The target is a bacterial protein containing a PfkB carbohydrate kinase domain: MKKIETIEDMDKYGKKIIEMGAQNAIVSYGKKGSMFFSKDGHSYISEEIHVNEVVNSVACRDAMISGFIGTLARTSDTLEAYKVAVAAATATAEVLDLPTREEIEKIIPKVVINQFS

The starting binder is a nanobody: DVQLVESGGGLVNPGGSLRLSCAASGRTSSNYPMGWFRQAPGKEREFVVAIITPDYTKDAVSLEGRFTISRDNAKNTVYLQINSLRPEDTAVYYCASPRPGSVGDPRTEGGYDYWGQGTLVTVSS

Co-folded model of the target and the binder:
């Protein structure tokens, strides 16, 4: 497996995951960022809205996946699903315990997603 | 509603440097992309450089790294540093910002909703 050293390397990696058959992929980078890949051929990038340190990266990844899958099932909107996923991970990074729905919902409008490529 | 005002344009000699400013008013955030574009006489407006995330910027490859974007959040201002100026850099330079909540390509005009009026940079030949 090629070592991922840059955001541009991550872009190539994520697009290859889609080429191999995945419908959607979220790939984390660093402590606060991620990219989202879908069959539309584009990639998107966002950074979690947190200021200091991710206490439990496993919990953040689990929250991101749960937020994505739940929202996609409800709405069938992949970008909205990614937005909620980022909000859930952000809320989890800000607390020692599990975040509430209200905490996640307050973060959703603050999430910024940009098309990377 | 966001208002953008560019400043700092002027006449410069080839090889010189210039820093442009883009003062933003209204609702902006350090997380939103901000970009610089330019339009030379008789040409279409073209992408120069953007802040895509707080930690990632992207410039037009054809400009060979001579253009650098930076942001001062306390002053709500974005800067464009232009180095090694060439006559072909003569253009009106525009800054741009997206509407909150939009998702677009920050390297294209379509990725932005608010535009300044522009500032002219003239590089003597």
């Amino acid at each position: 497996m090629k070592k991922i050293e840059t955001i541009e390397d991550m872009d190539k990696y994520g697009k290859k995951i889609i080429e191999m058959g995945a419908q959607n992929a979220i790939v984390s980078y660093g402590k606060k960022g991620s990219m989202f890949f879908s069959k539309d051929g584009h990639s998107y990038i966002s950074e979690e809205i947190h200021v200091n340190e991710v206490v439990n990266s496993v919990a953040c990844r689990d929250a991101m996946i749960s937020g994505f899958i739940g929202t996609l099932a409800r709405t069938s909107d992949t970008l909205e699903a990614y937005k909620v996923a980022v909000a859930a991970a952000t809320a989890t990074a800000e607390v020692l315990d599990l975040p509430t729905r209200e905490e996640i919902e307050k973060i959703i409008p603050k999430v910024v997603i940009n098309q990377f490529s | 509603d966001v208002q953008l005002v560019e400043s700092g344009g002027g006449l410069v000699n080839p090889g010189g440097s210039l820093r442009l400013s883009c003062a933003a008013s209204g609702r902006t955030s350090s997380n939103y992309p901000m970009g610089w574009f330019r339009q030379a006489p008789g040409k279409e407006r073209e992408f120069v450089v953007a802040i895509i995330t707080p930690d990632y910027t992207k410039d037009a490859v054809s400009l060979e790294g001579r253009f650098t974007i930076s942001r001062d959040n306390a002053k709500n201002t974005v800067y464009l540093q232009i180095n090694s100026l060439r006559p072909e850099d003569t253009a009106v330079y525009y800054c741009a910002s997206p509407r909150p909540g939009s998702v677009g390509d920050p390297r294209t005009e379509g990725g932005y909703d608010y535009w300044g009026q522009g500032t002219l940079v003239t590089v003597s030949s």

The site centres on two stretches of the target, I45 to H50 and P109 to F116, which mix strand and loop and are flanked by helix residues such as I7 and E8. The binder approaches with all three of its CDR loops. Numbering runs sequentially along each chain and follows no antibody scheme. All structures and effects here come from prediction, and real binding may differ.

## D105N

Binder D105, in CDR3, rests against target Q115. Does the D105N variant outperform the starting design at binding?

No, it is predicted to underperform, and it has no reliable pose. Asparagine is about the size of aspartate, so the lost charge may be the cause, although the contact with neutral Q115 does not show why.

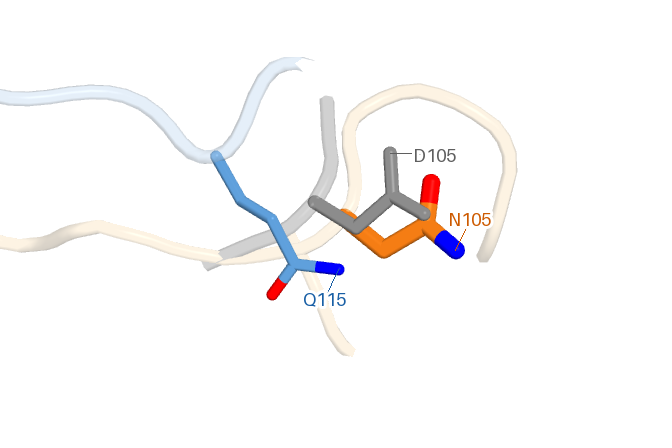
D105N beside target Q115, with the old side chain gray, the new one orange and target residues blue. Dashes in these pictures mark polar contacts in a single prediction; the text counts only contacts that most of the models share.

## R107Q

Binder R107, in CDR3, hydrogen bonds to the backbone of target F116. Does binding get worse or better with R107Q?

Worse, according to the prediction, which cannot place the binder with confidence. The shorter, neutral glutamine may be unable to replace arginine's bond.

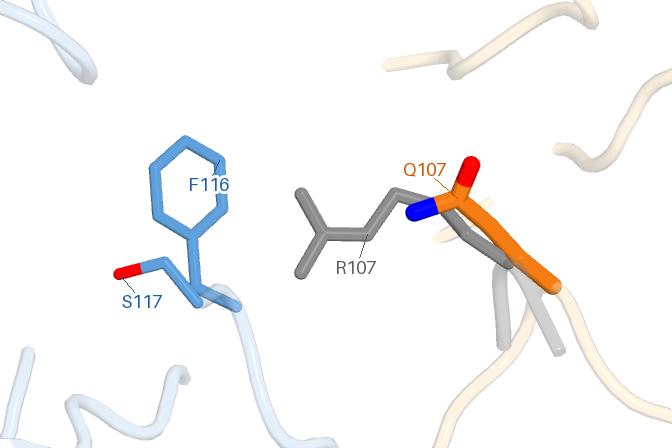
R107Q near target F116 and S117.

## N31R

Binder N31, in CDR1, only grazes target I49, V112 and N114. Does N31R disrupt association with the target?

No, association is predicted to improve, and the change is kept. R31 hydrogen bonds to the backbone of target K110, lies against V112 and bonds through its own backbone to N114. Binder P106 also gains contact with target Q115. Arginine's length probably brings a polar group within reach of partners that asparagine misses.

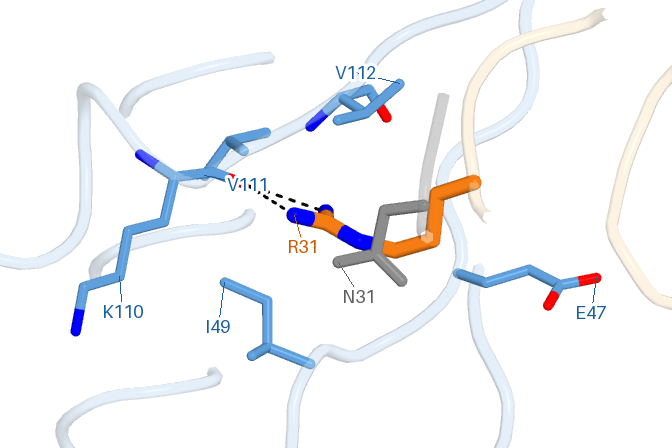
N31R with target E47, I49, K110, V111 and V112.

## G104L

Binder G104, in CDR3, lightly touches target Q115. Does G104L weaken or strengthen the grip of the best design so far?

It is expected to weaken it greatly, and no dependable pose emerges. In the starting design this glycine pairs backbone to backbone with Q115, a close approach that may leave no room for leucine.

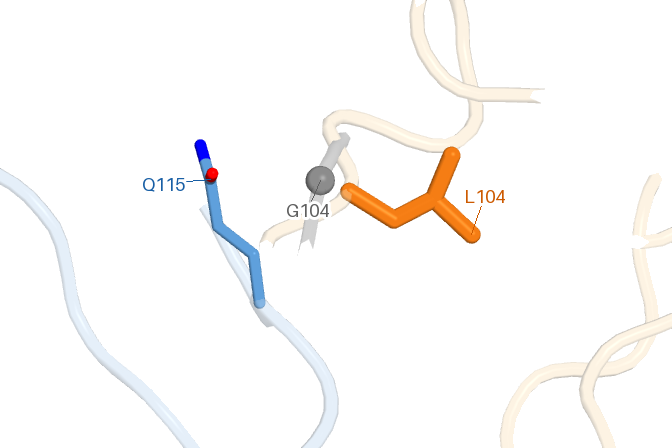
G104L beside target Q115.

## D105T

Binder D105 still lies against target Q115. Could D105T weaken the interaction?

Yes, the predicted loss is large, and the binder's placement becomes uncertain. Threonine branches close to the backbone and, like asparagine, is uncharged. The shared loss of charge suggests that the carboxylate matters.

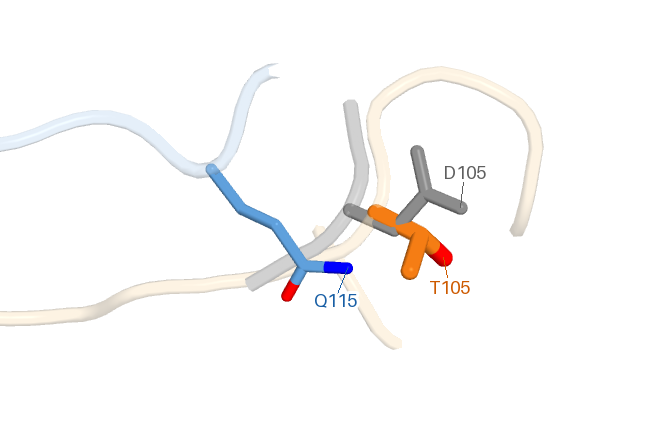
D105T beside target Q115.

## Y56H

Binder Y56, in CDR2, sits against target I7, E8 and F116 and hydrogen bonds to E8. Does Y56H improve recognition of the target?

No, modelled recognition is far worse, with no trustworthy pose. Histidine is smaller and more polar, and probably cannot both cover the hydrophobic pair and reach the glutamate.

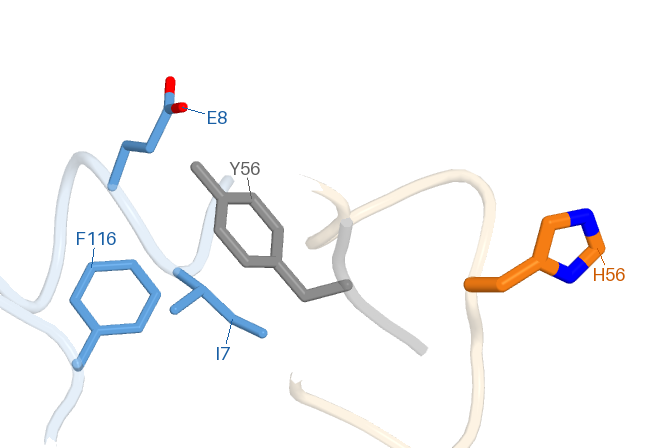
Y56H with target I7, E8 and F116.

## I52F

Binder I52, in CDR2, hydrogen bonds through its backbone to target N114. Does the I52F variant outperform the best design so far?

No, it is predicted to bind less well and finds no convincing pose. Phenylalanine could in principle make the same backbone bond, so its bulk may be what keeps the loop from seating.

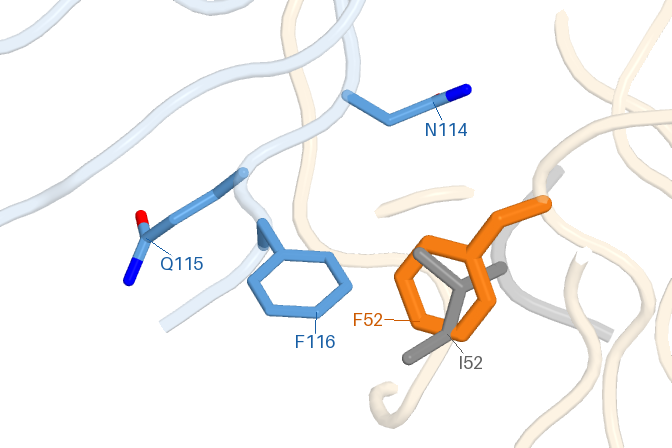
I52F with target N114, Q115 and F116.

## P54A

Binder P54, in CDR2, makes only slight contact with target E47. Is binding worse or better with P54A?

Better, the prediction says, and A54 joins R31 in the best design so far. The backbone of A54 hydrogen bonds to target E47, plausibly because alanine has the amide hydrogen that proline lacks.

The pose also shifts. Binder P33 moves from target N114 to V112, binder I52 settles against N114, and binder T53 bonds to target Y29. Binder R31 loses its contacts with target K110 and V112. The gain may therefore reflect the whole rearrangement.

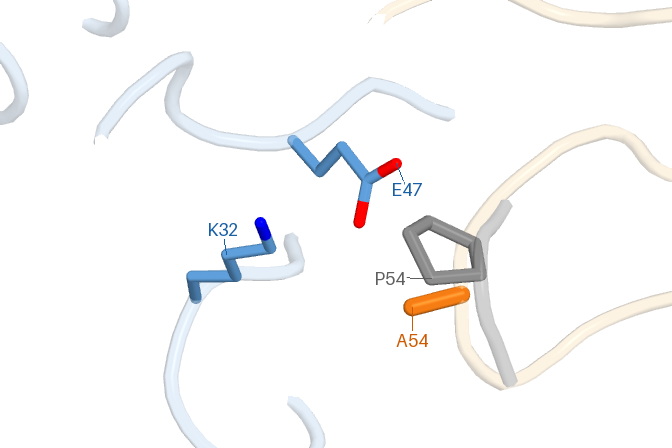
P54A with target K32 and E47.

## D105N again

In the shifted pose, binder D105 just brushes target Q115. Does D105N disrupt association here?

Yes, the computed disruption is severe, even though N105 sits more closely against Q115. The pose moves again, restoring the bond from binder R31 to target K110 but losing the one from binder T53 to target Y29, among other exchanges. Closer contact with Q115 apparently does not make up for the missing charge.

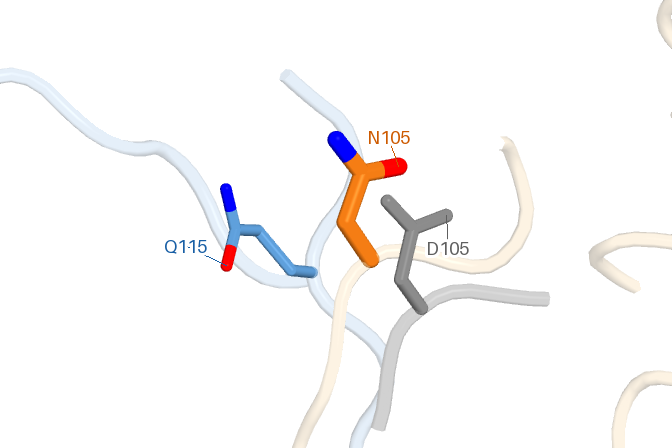
D105N next to target Q115.

## T53F

Binder T53, in CDR2, touches target Y29, I45 and E47 and hydrogen bonds to Y29. Does T53F weaken or strengthen the binder's grip?

It strengthens the predicted grip greatly, and F53 is carried forward with R31 and A54. The ring gives up the hydrogen bond but spreads across target I45, S46, E47 and V112. A broad nonpolar face probably suits this patch because it can bridge the site's two main stretches.

Nearby, binder I52 trades target N114 for F116, binder P33 regains N114 and binder A54 meets target I7, while binder Y56 leaves target I45.

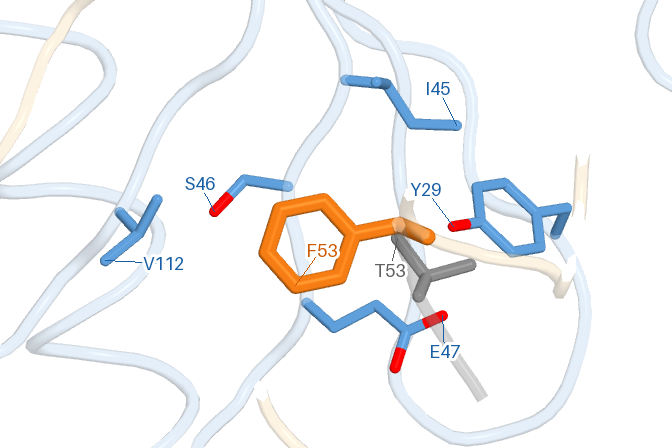
T53F with target Y29, I45, S46, E47 and V112.

## P106V

Binder P106, in CDR3, rests on target N114. Could P106V weaken the interaction?

Yes, it is expected to weaken it sharply, leaving the pose unresolved. Valine is similar in size but does not lock the backbone, so proline may be holding CDR3 in a shape that fits the target strand.

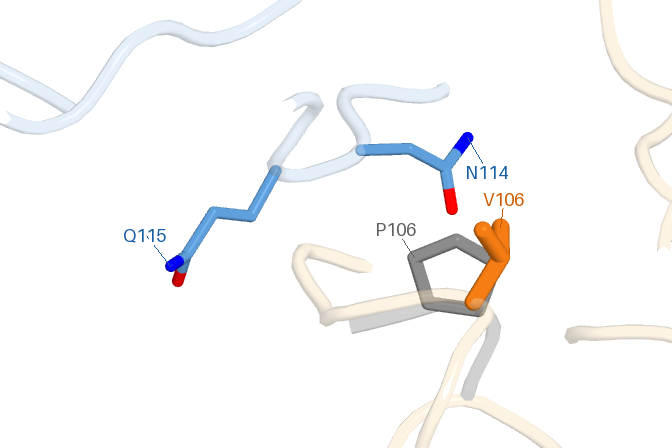
P106V with target N114 and Q115.

## D105N revisited

In the best design so far, binder D105 is in firm contact with target Q115. Does D105N improve recognition in this setting?

No, predicted recognition is much worse. N105 hardly meets Q115, binder G104 loses its backbone bond to target N114, and binder A54 leaves target I7. Aspartate may steady the neighbouring loop backbone, which would fit every replacement tried here.

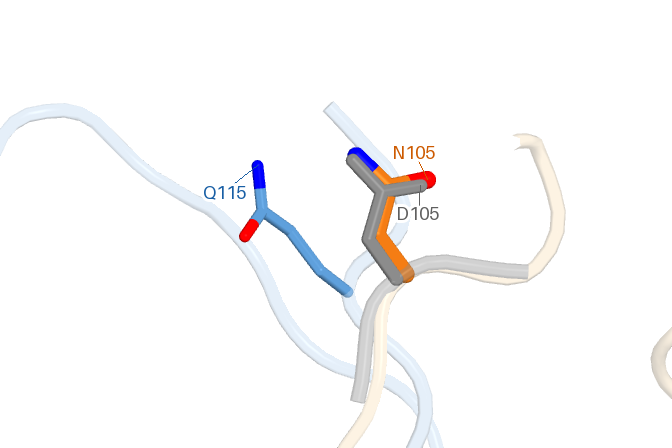
D105N alongside target Q115.

## G101R

The backbone of binder G101, in CDR3, hydrogen bonds to target K83 and to the backbones of target P109 and V111. Does the G101R variant outperform the best design so far?

No, it falls far behind in predicted binding and has no credible pose. Arginine probably crowds this tight backbone approach, and it would bring positive charge near target K83 and K110.

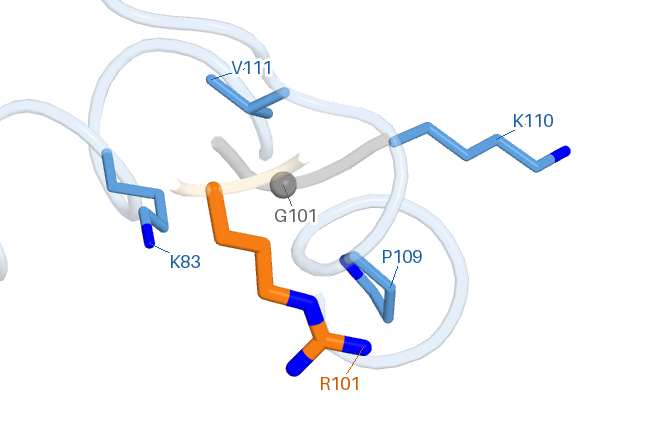
G101R with target K83, P109, K110 and V111.

## F53L

Binder F53 covers target I45, S46, E47 and V112. Does binding get worse or better with F53L?

Much worse, by the prediction. L53 keeps the first three contacts but misses V112. Binder A54 also loses target I7, and binder G104 loses its bond to target N114. Being hydrophobic seems insufficient without the ring's reach.

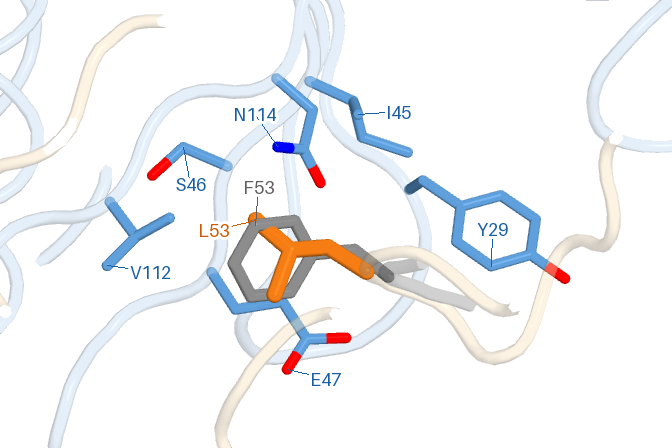
F53L with target Y29, I45, S46, E47, V112 and N114.

## F53V

Binder F53 remains in place, spanning target I45 to E47 and V112. Does F53V disrupt association?

Yes, association is predicted to suffer. V53 touches only I45 and E47. Binder I52 returns from target F116 to N114, binder P33 and A54 lose target N114 and I7 respectively, and binder R31 picks up target H50. A small side chain again appears unable to bridge the patch, though the contacts do not explain why valine costs less than leucine.

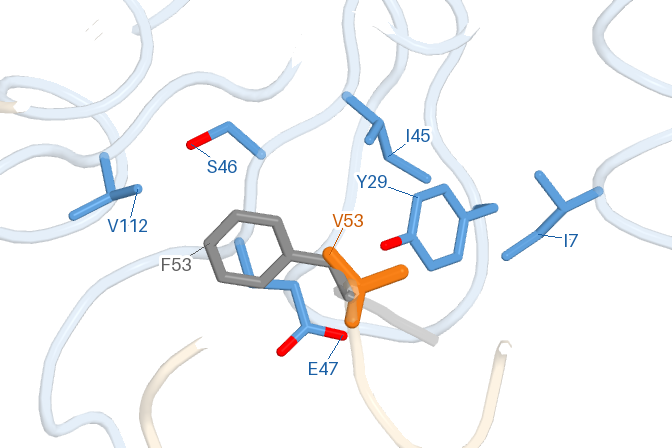
F53V with target I7, Y29, I45, S46, E47 and V112.

## R31I

Binder R31 now only skims target I49 and H50. Does R31I weaken or strengthen the grip?

It weakens the modelled grip. I31 makes no lasting contact with the target, and binder G104 loses its bond to target N114, although binder I52 gains contact there. This edge of the interface may prefer a long, flexible polar side chain, but arginine's faint contacts leave that uncertain.

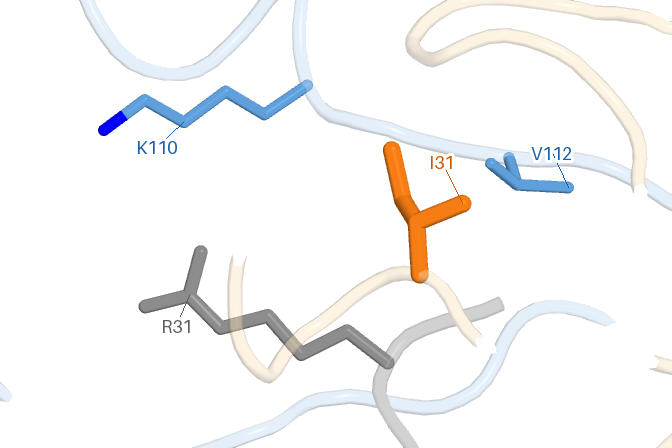
R31I with target K110 and V112.

## P98R

Binder P98, in CDR3, lies against target V112. Could P98R weaken the interaction?

Yes, a large loss is predicted. R98 forms hydrogen bonds to target N114 and the backbone of I113, and binder R31, I52 and V103 gain contacts. However, binder F53 loses target V112, binder I52 loses F116 and binder P33 loses N114. The new bonds probably cannot repay the disturbed packing and the loss of proline's rigidity.

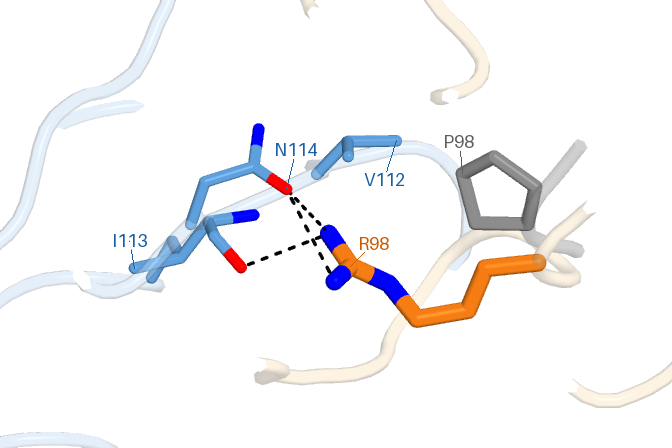
P98R with target V112, I113 and N114.

## What the target wants

The best design overall carries N31R/T53F/P54A. It is predicted to bind far better than the starting design, and its interface is modelled with confidence: DVQLVESGGGLVNPGGSLRLSCAASGRTSSRYPMGWFRQAPGKEREFVVAIIFADYTKDAVSLEGRFTISRDNAKNTVYLQINSLRPEDTAVYYCASPRPGSVGDPRTEGGYDYWGQGTLVTVSS

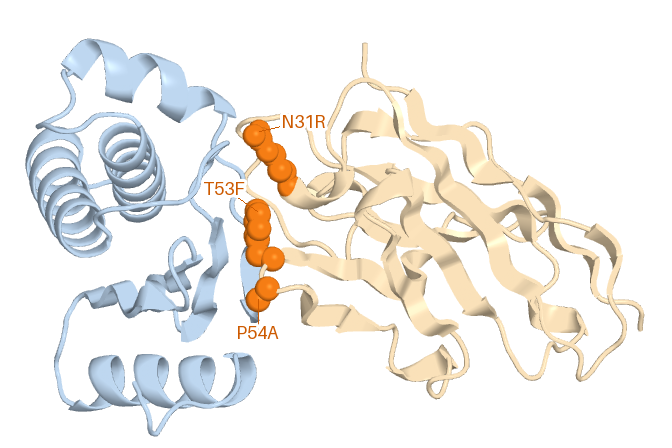
The final complex, with the target pale blue, the binder pale orange and the side chains that differ from the start as orange spheres.

The predictions favor a CDR3 that lays its backbone along target P109 to Q115, with binder G101, S102 and G104 supplying the hydrogen bonds. They favor glycine at binder positions 101 and 104, proline at 98 and 106, aspartate at 105 and arginine at 107. Binder Y32, P33, F53 and P98 gather around target V112, making it a centre of packing.

In CDR2, the predictions favor an aromatic ring at 53 to bridge target I45 and V112, and alanine at 54, whose backbone bonds to target E47. Isoleucine at 52 and tyrosine at 56 cover target F116, with the tyrosine also bonding to E8. In CDR1, arginine is preferred at 31, although its contacts vary with the pose.

The changes to avoid, on these predictions, are adding bulk at the two glycines or at 52, neutralising 105 or 107, replacing either CDR3 proline, and shrinking the rings at 53 or 56. New hydrogen bonds are not expected to help when they displace the packing around target V112.